# Fitting a helical minibinder to a ferredoxin-type protein

A tryptophan on a loop is the most distinctive residue of this binding site, offering a broad, flat ring for other side chains to rest against. It belongs to the target, a 2Fe-2S ferredoxin-type domain-containing protein from Hyphomicrobiales. Every structure and outcome here was computed, and none rests on a binding measurement.

Target sequence: MSSKAVVTPRAPDGASFEIYLAWSDCTLNVEANQTALQVLLEAGVAISPGCFTGGCGECATAYVEGDMIHKDSCLNAADRQRLFCPCVSRARTSIVIAE

Starting minibinder, 82 residues: QKMSAEDVYLQLKEALRKAESPKIRPFIEAFIRAAKASLEEFRERAEDLLENPDEYQREQMPGDEDFPKFIRFLRILYRRVQ

Structure prediction before any mutation:
Amino acid sequence: MSSKAVVTPRAPDGASFEIYLAWSDCTLNVEANQTALQVLLEAGVAISPGCFTGGCGECATAYVEGDMIHKDSCLNAADRQRLFCPCVSRARTSIVIAE
Amino acid sequence: QKMSAEDVYLQLKEALRKAESPKIRPFIEAFIRAAKASLEEFRERAEDLLENPDEYQREQMPGDEDFPKFIRFLRILYRRVQ
């Protein structure tokens, strides 16, 4: 007799989301297989890439708006209200950046 | 959730860095000074400008390409401090 499958599938982690660059009036799409850092760097946003693991804070980037899923290990709670680490963090909504 | 005055100040510094027009720089700097003084001063200055930004641009910055970009950005900040 085969065992029963696990019942509760989740939606894929890392669903796509959009980044609105408010100054440029440009919308970028972060696909499920991309990081926000990759997309922002390809768009010409000046970000220091850092360690790529969310632990060093070098990539911390200001955002104005968005429901952020913070995956870093370096920002405190106050900083997470205005900064995110695009190398590891994602969003449930579009996010707005001053670029 | 509501942005603090420090949050607004930091975002306005980013707008100043992005601005290419020399005419808009002292204009953005006035908003930066308002935010450093208080969130209320920033909000009041933004509200006054946002009542009729096209008229303001026509009179004070005709043809400035950065002014409409700043207005778009300012509306977002204004909403976040309500």
């Amino acid at each position: 007799m085969s065992s029963k499958a696990v019942v509760t599938p989740r939606a894929p982690d890392g669903a796509s989301f959009e980044i609105y660059l408010a100054w440029s009036d440009c919308t970028l799409n972060v696909e499920a297989n991309q990081t926000a850092l990759q997309v922002l760097l390809e768009a010409g946003v000046a970000i220091s890439p850092g360690c790529f693991t969310g632990g060093c804070g070098e990539c911390a980037t200001a955002y104005v708006e968005g429901d952020m899923i913070h995956k870093d290990s370096c920002l405190n709670a106050a900083d997470r209200q205005r900064l995110f680490c695009p190398c590891v963090s994602r969003a449930r909504t579009s996010i707005v950046i001053a670029e | 959730q509501k942005m603090s005055a420090e949050d607004v100040y930091l975002q306005l510094k980013e707008a100043l860095r992005k601005a290419e027009s020399p005419k808009i720089r002292p204009f953005i700097e006035a908003f930066i000074r308002a935010a450093k003084a208080s969130l209320e001063e920033f909000r009041e200055r933004a509200e006054d400008l946002l009542e009729n930004p096209d008229e303001y641009q026509r009179e004070q910055m005709p043809g400035d390409e950065d002014f409409p970009k700043f207005i778009r950005f300012l509306r977002i900040l204004y909403r976040r401090v309500q």

The binder met the target mainly through helices 1 and 5. Binder residues A15, K18, A19, D66, K69 and F70 gathered around the tryptophan, W23. Salt bridges, which pair opposite charges, linked the binder to target residues E65, R82 and E99.

Each round applied one or more swaps to the best design so far, called the reference, and was judged against it. All swaps were in the binder.

## Round 1: A15V

Alanine 15, on helix 1, rested against the target's W23. Swapping it for valine was predicted to strengthen binding greatly, and the variant became the reference. Valine touched the same tryptophan, so its extra methyl groups probably made an existing hydrophobic contact snugger.

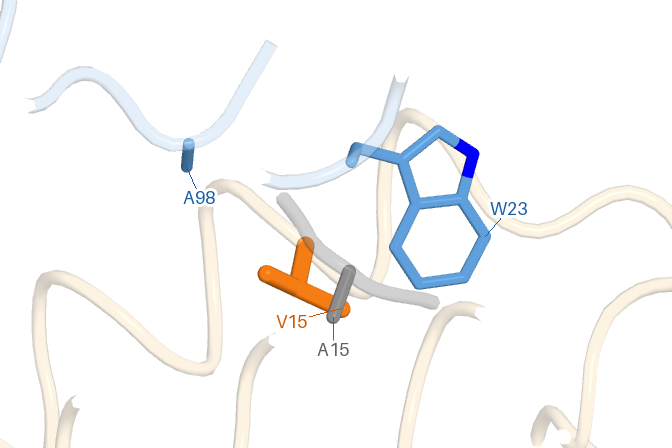
A15V, with the old side chain in gray, the new one in orange, and target residues W23 and A98 in blue. Throughout, dashed lines are the polar contacts of just the one model drawn; the discussion ignores those that don't recur across predictions.

## Round 2: Q11D/R80Y

The binder's Q11 hydrogen-bonded to the backbone of target Y63 and lay against V64. On helix 5, R80 hydrogen-bonded to the backbone of target V64 and contacted E65. By the model, the double swap was far less likely to bind, and it was dropped.

The variant could not be placed reliably, so its contacts were unknown. Aspartate is shorter than glutamine, and tyrosine lacks arginine's flexible reach and charge, so either swap may have broken a hydrogen bond to the target's backbone.

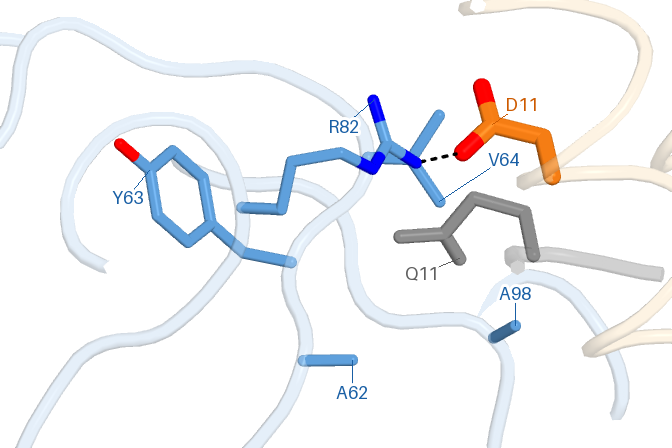
Q11D beside target residues Y63, V64 and R82.

## Round 3: M3D/V15F/K18I/R80Y

In the reference, M3 grazed target V64, V15 and K18 leaned on target W23, and K18 also paired with target E99. R80 engaged the target's V64 and E65. Together these swaps were predicted to be very harmful, and none was kept.

No dependable binding arrangement emerged. Phenylalanine may have been too large where valine fitted, while isoleucine and tyrosine removed positive charges near target glutamates, but these possible causes could not be separated.

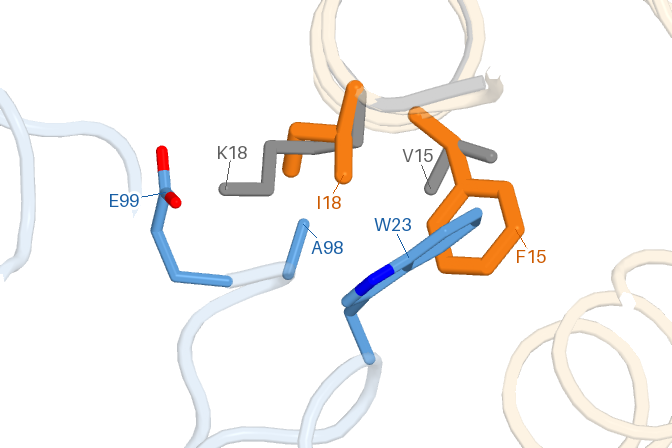
K18I and V15F with target residues W23, A98 and E99.

## Round 4: E6D/L10F

Both positions lay on helix 1, where E6 had no lasting target contact and L10 touched target R82. The pair was predicted to improve binding and was carried forward.

D6 brushed the target's R82, while F10 spread across its A62, R82 and L83. Elsewhere, binder R80 gained a salt bridge to target E65, and binder E14 no longer sat near the like charge of target E99. The aromatic ring's wider coverage is a plausible explanation, although neither swap was tested alone.

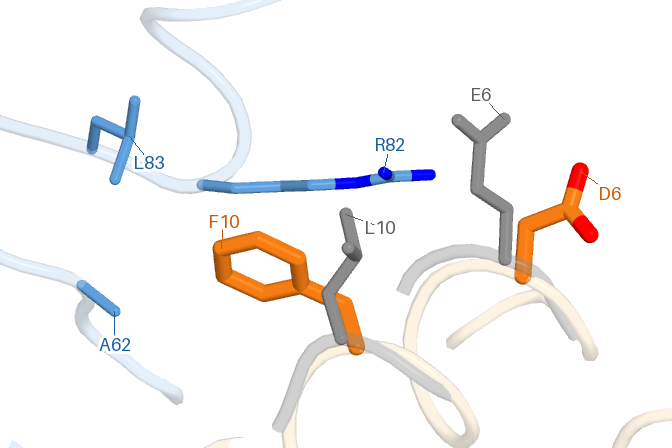
L10F and E6D with target residues A62, R82 and L83.

## Round 5: R80E

R80 now lay against target E65, formed a salt bridge with it, and hydrogen-bonded to the backbone of target V64. Reversing its charge was predicted to weaken binding severely, so arginine stayed.

Glutamate lost those interactions and put a negative charge beside the target's E65. This single swap suggests that the spot suits a positive side chain able to donate a hydrogen bond.

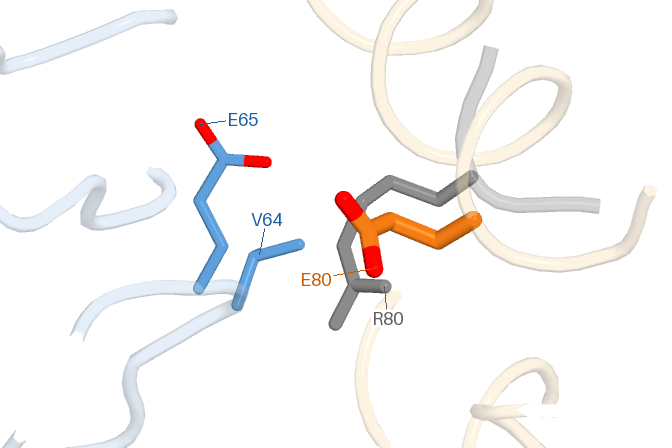
R80E next to target residues V64 and E65.

## Round 6: L39R

L39, on helix 3, had no regular partner on the target. Arginine there was predicted to be harmless but no real help, leaving the reference unchanged. It also stayed out of the interface, which probably explains why so different a side chain mattered so little.

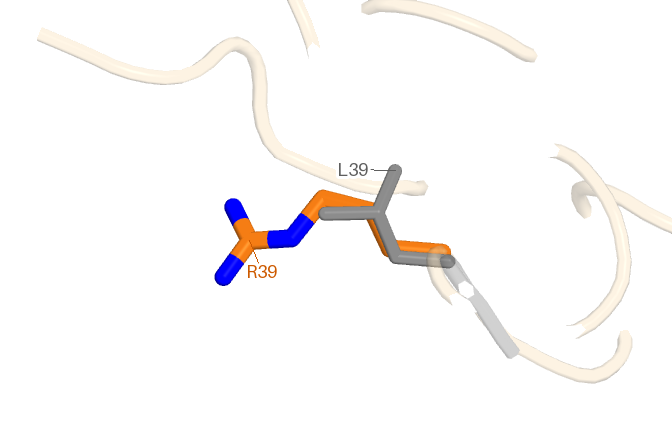
L39R, with no target residue near enough to draw.

## Round 7: K69M

K69 lay against target W23 from helix 5. With methionine in its place, the design was less likely to bind, by the model, and lysine was retained.

Methionine still touched the tryptophan, so the contacts alone did not explain the loss. A positive charge can interact favorably with an aromatic ring, and lysine may have supplied an attraction that neutral methionine could not.

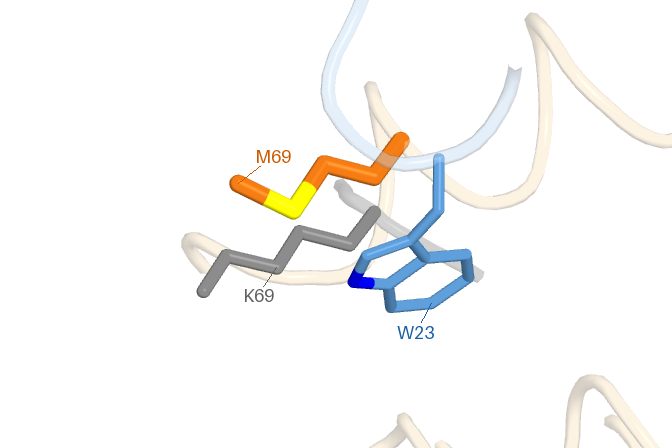
K69M beside target W23.

## Round 8: A34L/P53A

Neither A34 on helix 2 nor P53 on helix 4 made sustained contact with the target. The swaps were predicted to impair binding and were set aside.

The new residues also remained outside the interface, yet the salt bridge from binder R80 to target E65 disappeared. A bulkier side chain or the loss of a rigid proline might have shifted the helices, though the contacts showed no direct cause.

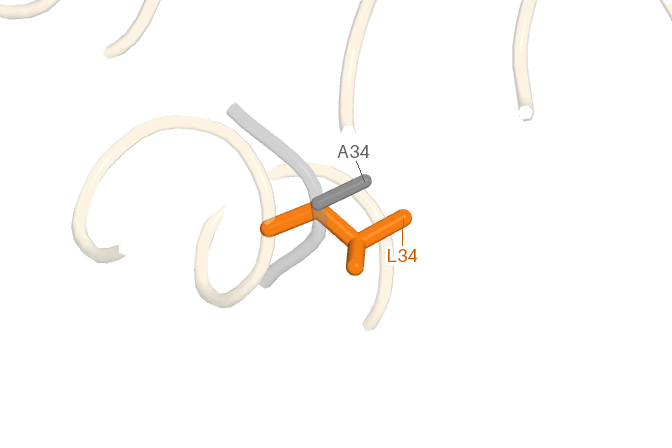
A34L, with no target residue within drawing range.

## Round 9: D66W/K69V/F70L/F73I

On helix 5, D66, K69 and F70 all bordered target W23, while F73 met the target's V64 and A98. Replacing them together was predicted to weaken binding sharply, and the reference stood.

The model found no convincing placement for this variant. All the incoming residues were hydrophobic, which suggests that greasiness alone could not replace the original shapes and charges.

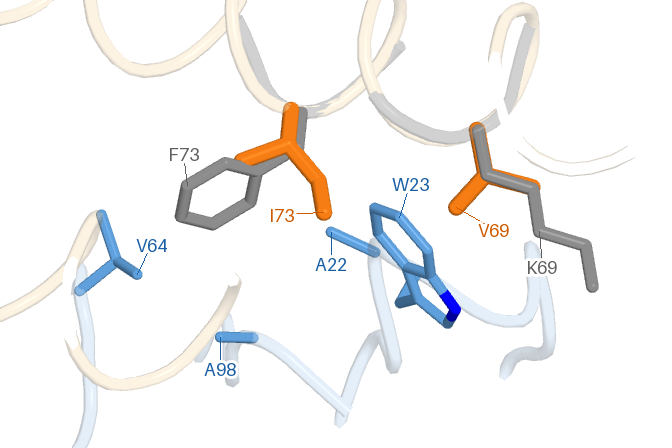
F73I and K69V, laid onto the earlier design's pose, with target residues A22, W23, V64 and A98.

## Round 10: A19F

A19, in the loop after helix 1, touched target W23. Phenylalanine at this position was predicted to be harmful and was not adopted.

It reached the tryptophan too, but binder K18 lost its contact with that ring, and binder F73 came away from target V64. The large, rigid side chain may have made room for itself at the expense of other contacts.

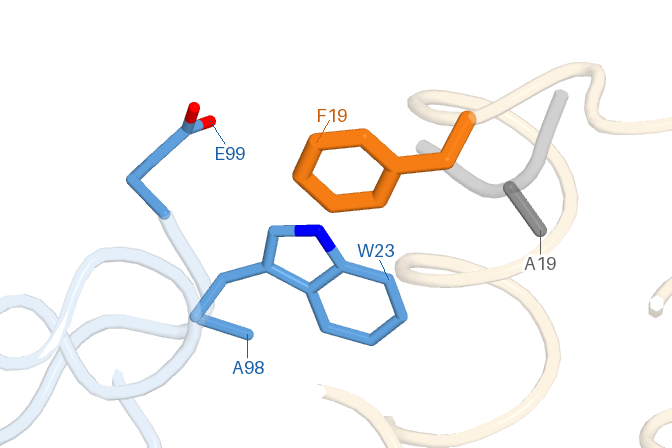
A19F near target residues W23, A98 and E99, with the old binder laid onto the new pose.

## Round 11: Q11R/L77I

Q11 hydrogen-bonded to the backbone of target Y63 and rested on target V64, which L77 on helix 5 only skimmed. The model rated this variant much less likely to bind, and both swaps were discarded.

R11 and I77 preserved those contacts, but the new arginine sat close to the target's R82. Repulsion between the positive charges is the likeliest reason, though a contribution from L77I could not be excluded.

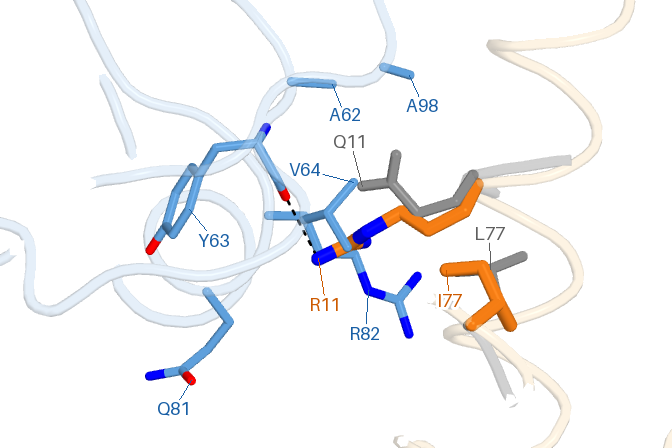
Q11R and L77I with target residues Y63, V64 and R82.

## Round 12: D7E/K18R/P26A/P53A

D7 formed a salt bridge with target R82, and K18 touched target W23 while pairing with target E99. The prolines, on helices 2 and 4, lay outside the interface. This combination was predicted to impair binding, so it went no further.

R18 kept the lysine's contacts, and the alanines made no lasting ones. E7, however, lost its salt bridge and merely brushed target Q81, while binder R80 lost its bridge to target E65. Those losses may account for the result: glutamate has aspartate's charge, but its extra length can put that charge in a different place.

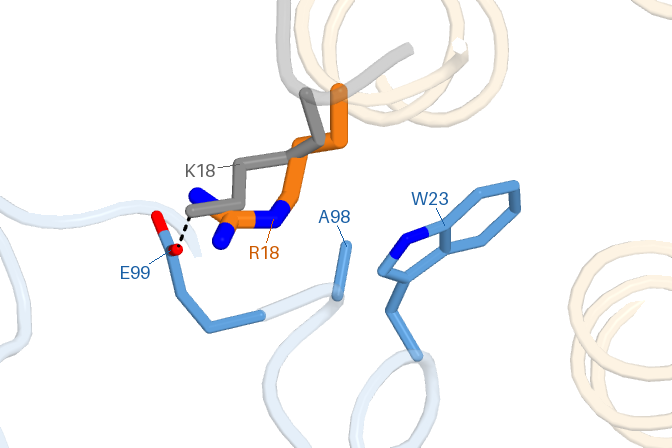
K18R alongside target residues W23, A98 and E99.

## Round 13: Y9A/Q11Y/K18R/L39R

Y9 on helix 1 and L39 had no persistent target contacts. Q11 engaged the target's Y63 and V64, and K18 its W23 and E99. The set was predicted to strengthen binding, and all four swaps entered the reference.

Y11 kept the backbone hydrogen bond and the contact with target V64, and also settled against target Y63. R18 retained the tryptophan contact and the salt bridge, while A9 and R39 stayed off the target. Binder F73 gained target A22, and binder F10 let go of target L83.

Tyrosine plausibly helped by adding surface without adding charge near target R82. It was never tested alone, however, so the gain belongs to the group.

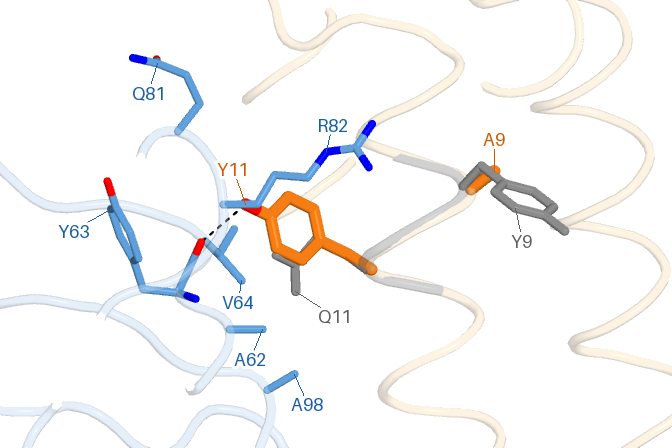
Q11Y and Y9A with target residues Y63, V64 and R82.

## Round 14: R43L/Q57H

R43 on helix 3 and Q57 on helix 4 both lacked a consistent target partner. Predicted binding was about the same after the swaps, which were not kept. Leucine and histidine found no partners either, so the interface probably felt little of the change.

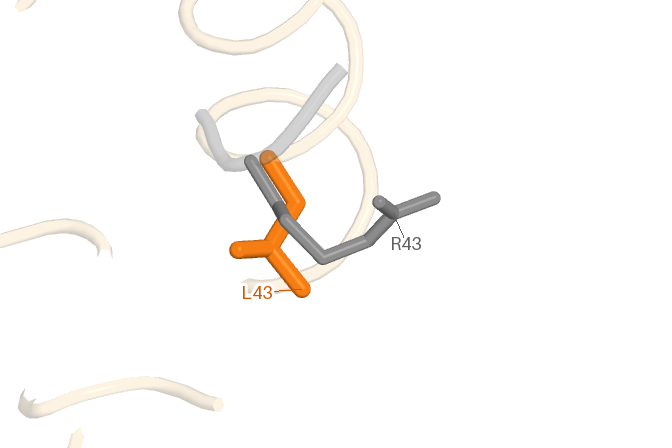
R43L, with no target residue close enough to show.

## Round 15: A19K

The loop alanine still rested on target W23. With lysine there, the design was about as likely to bind, by the model, and the reference kept alanine.

K19 touched the tryptophan and formed a salt bridge with target E99. Binder R18 gained a hydrogen bond to the backbone of target A46, and binder I76 reached target Y20. In exchange, the binder's E14, R18 and F73 lost contact with the target's A62, W23 and A22, respectively. The gains and losses appear to have cancelled.

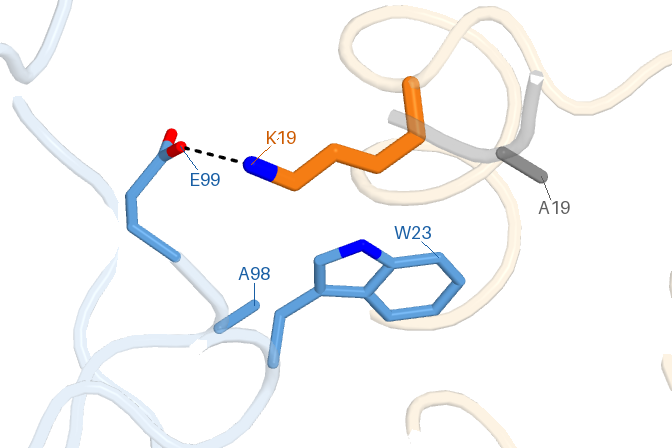
A19K beside target residues W23, A98 and E99.

## Round 16: R17K/R45E

R17 on helix 1 had paired with target E99 in the starting design, but by now neither it nor R45 on helix 3 held a stable target contact. The swaps were predicted to be neutral and were left out. Neither replacement engaged the target, which may be why even a charge reversal was tolerated.

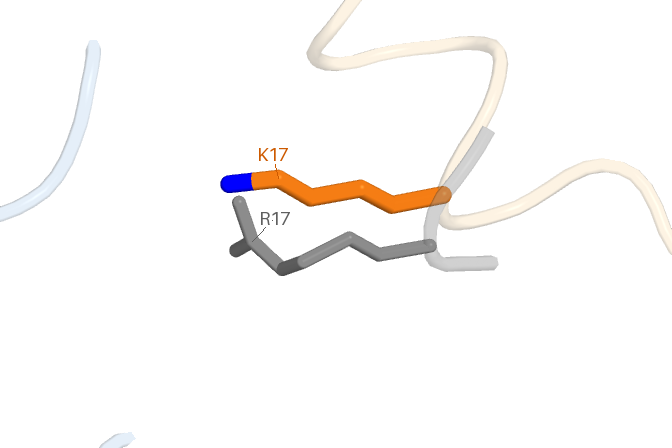
R17K, with no target residue near enough to appear.

## Round 17: A19I

Isoleucine replaced the small A19 next to target W23. The swap was predicted to weaken binding, and alanine remained.

I19 touched the tryptophan, but binder F73 lost target A22. That also happened with lysine, which brought compensating contacts. Taken together, the swaps at position 19 suggest that larger side chains disturbed the fit, and that hydrophobic bulk offered too little in return.

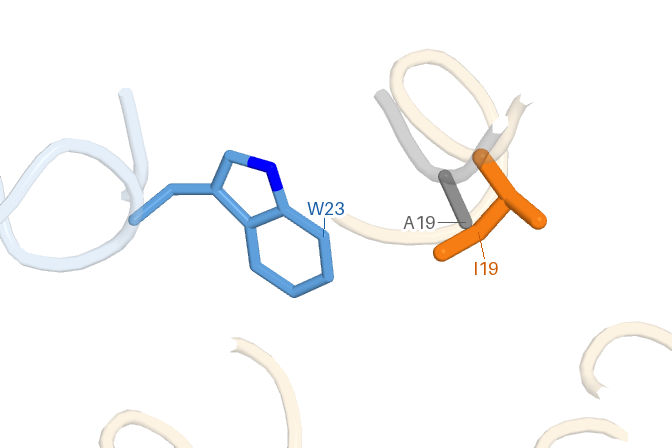
A19I next to target W23.

## Round 18: Q1P/E59R

Q1 at the start of the chain and E59 on helix 4 had no enduring contact with the target. Changing them was predicted neither to improve nor to impair binding appreciably, so the reference was retained. Proline and arginine likewise stayed clear of the interface, the probable reason for the lack of effect.

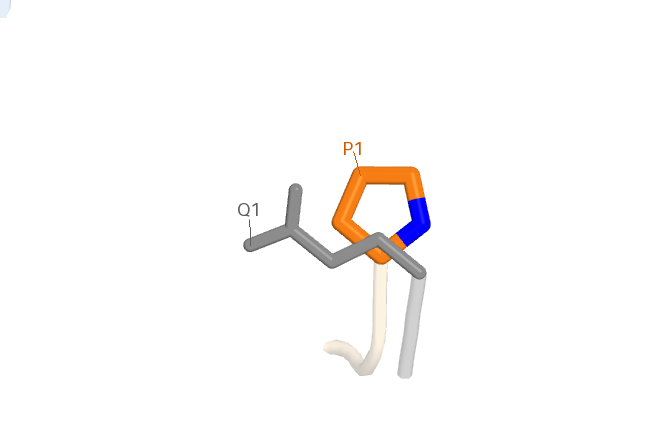
Q1P, with no target residue close enough to include.

## The final design

The best design overall came from round 13 and carried E6D/Y9A/L10F/Q11Y/A15V/K18R/L39R. By the model, it was far more likely to bind than the starting design, and its interface was predicted with confidence.

Final sequence: QKMSADDVAFYLKEVLRRAESPKIRPFIEAFIRAAKASREEFRERAEDLLENPDEYQREQMPGDEDFPKFIRFLRILYRRVQ

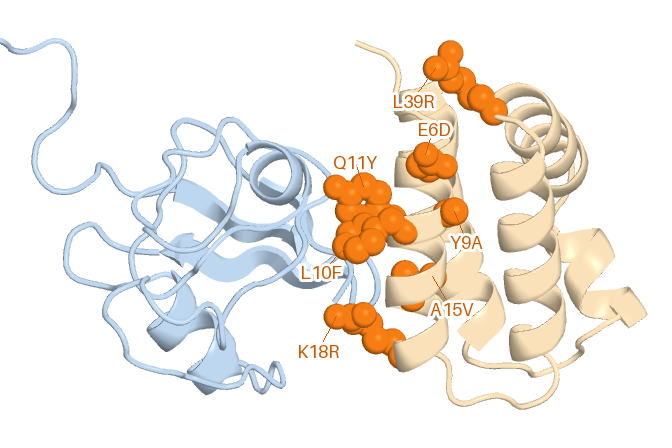
The whole final complex, with the target in pale blue, the binder in pale orange, and side chains that differ from the start as orange spheres.

## What this target wants from a binder

The predictions favor a close fit around target W23, provided by binder residues V15, R18, A19, D66, K69 and F70. Single swaps supported valine over alanine at 15, lysine over methionine at 69, and alanine over bulky hydrophobic residues at 19, where lysine was tolerated.

Nearby, they favor designs with aromatic side chains: F10 against target A62 and R82, Y11 against target Y63 and V64, and F73 against target A22, V64 and A98. The evidence for these came only from grouped swaps.

They also favor matched charges and hydrogen bonds to the target's backbone. Binder R80 was the clearest case, pairing with target E65 while bonding to the backbone of V64. The binder's D7, R18 and R79 paired with the target's R82, E99 and E65, respectively, and binder R72 bonded to the backbone of target A22 and W23, although R72 and R79 were never varied.

The predictions argue against a negative charge facing target E65, probably a positive one beside target R82, and wholesale replacement of the helix 5 face around the tryptophan. Positions outside the interface were mostly tolerant, but changes that could alter the binder's own fold deserve caution.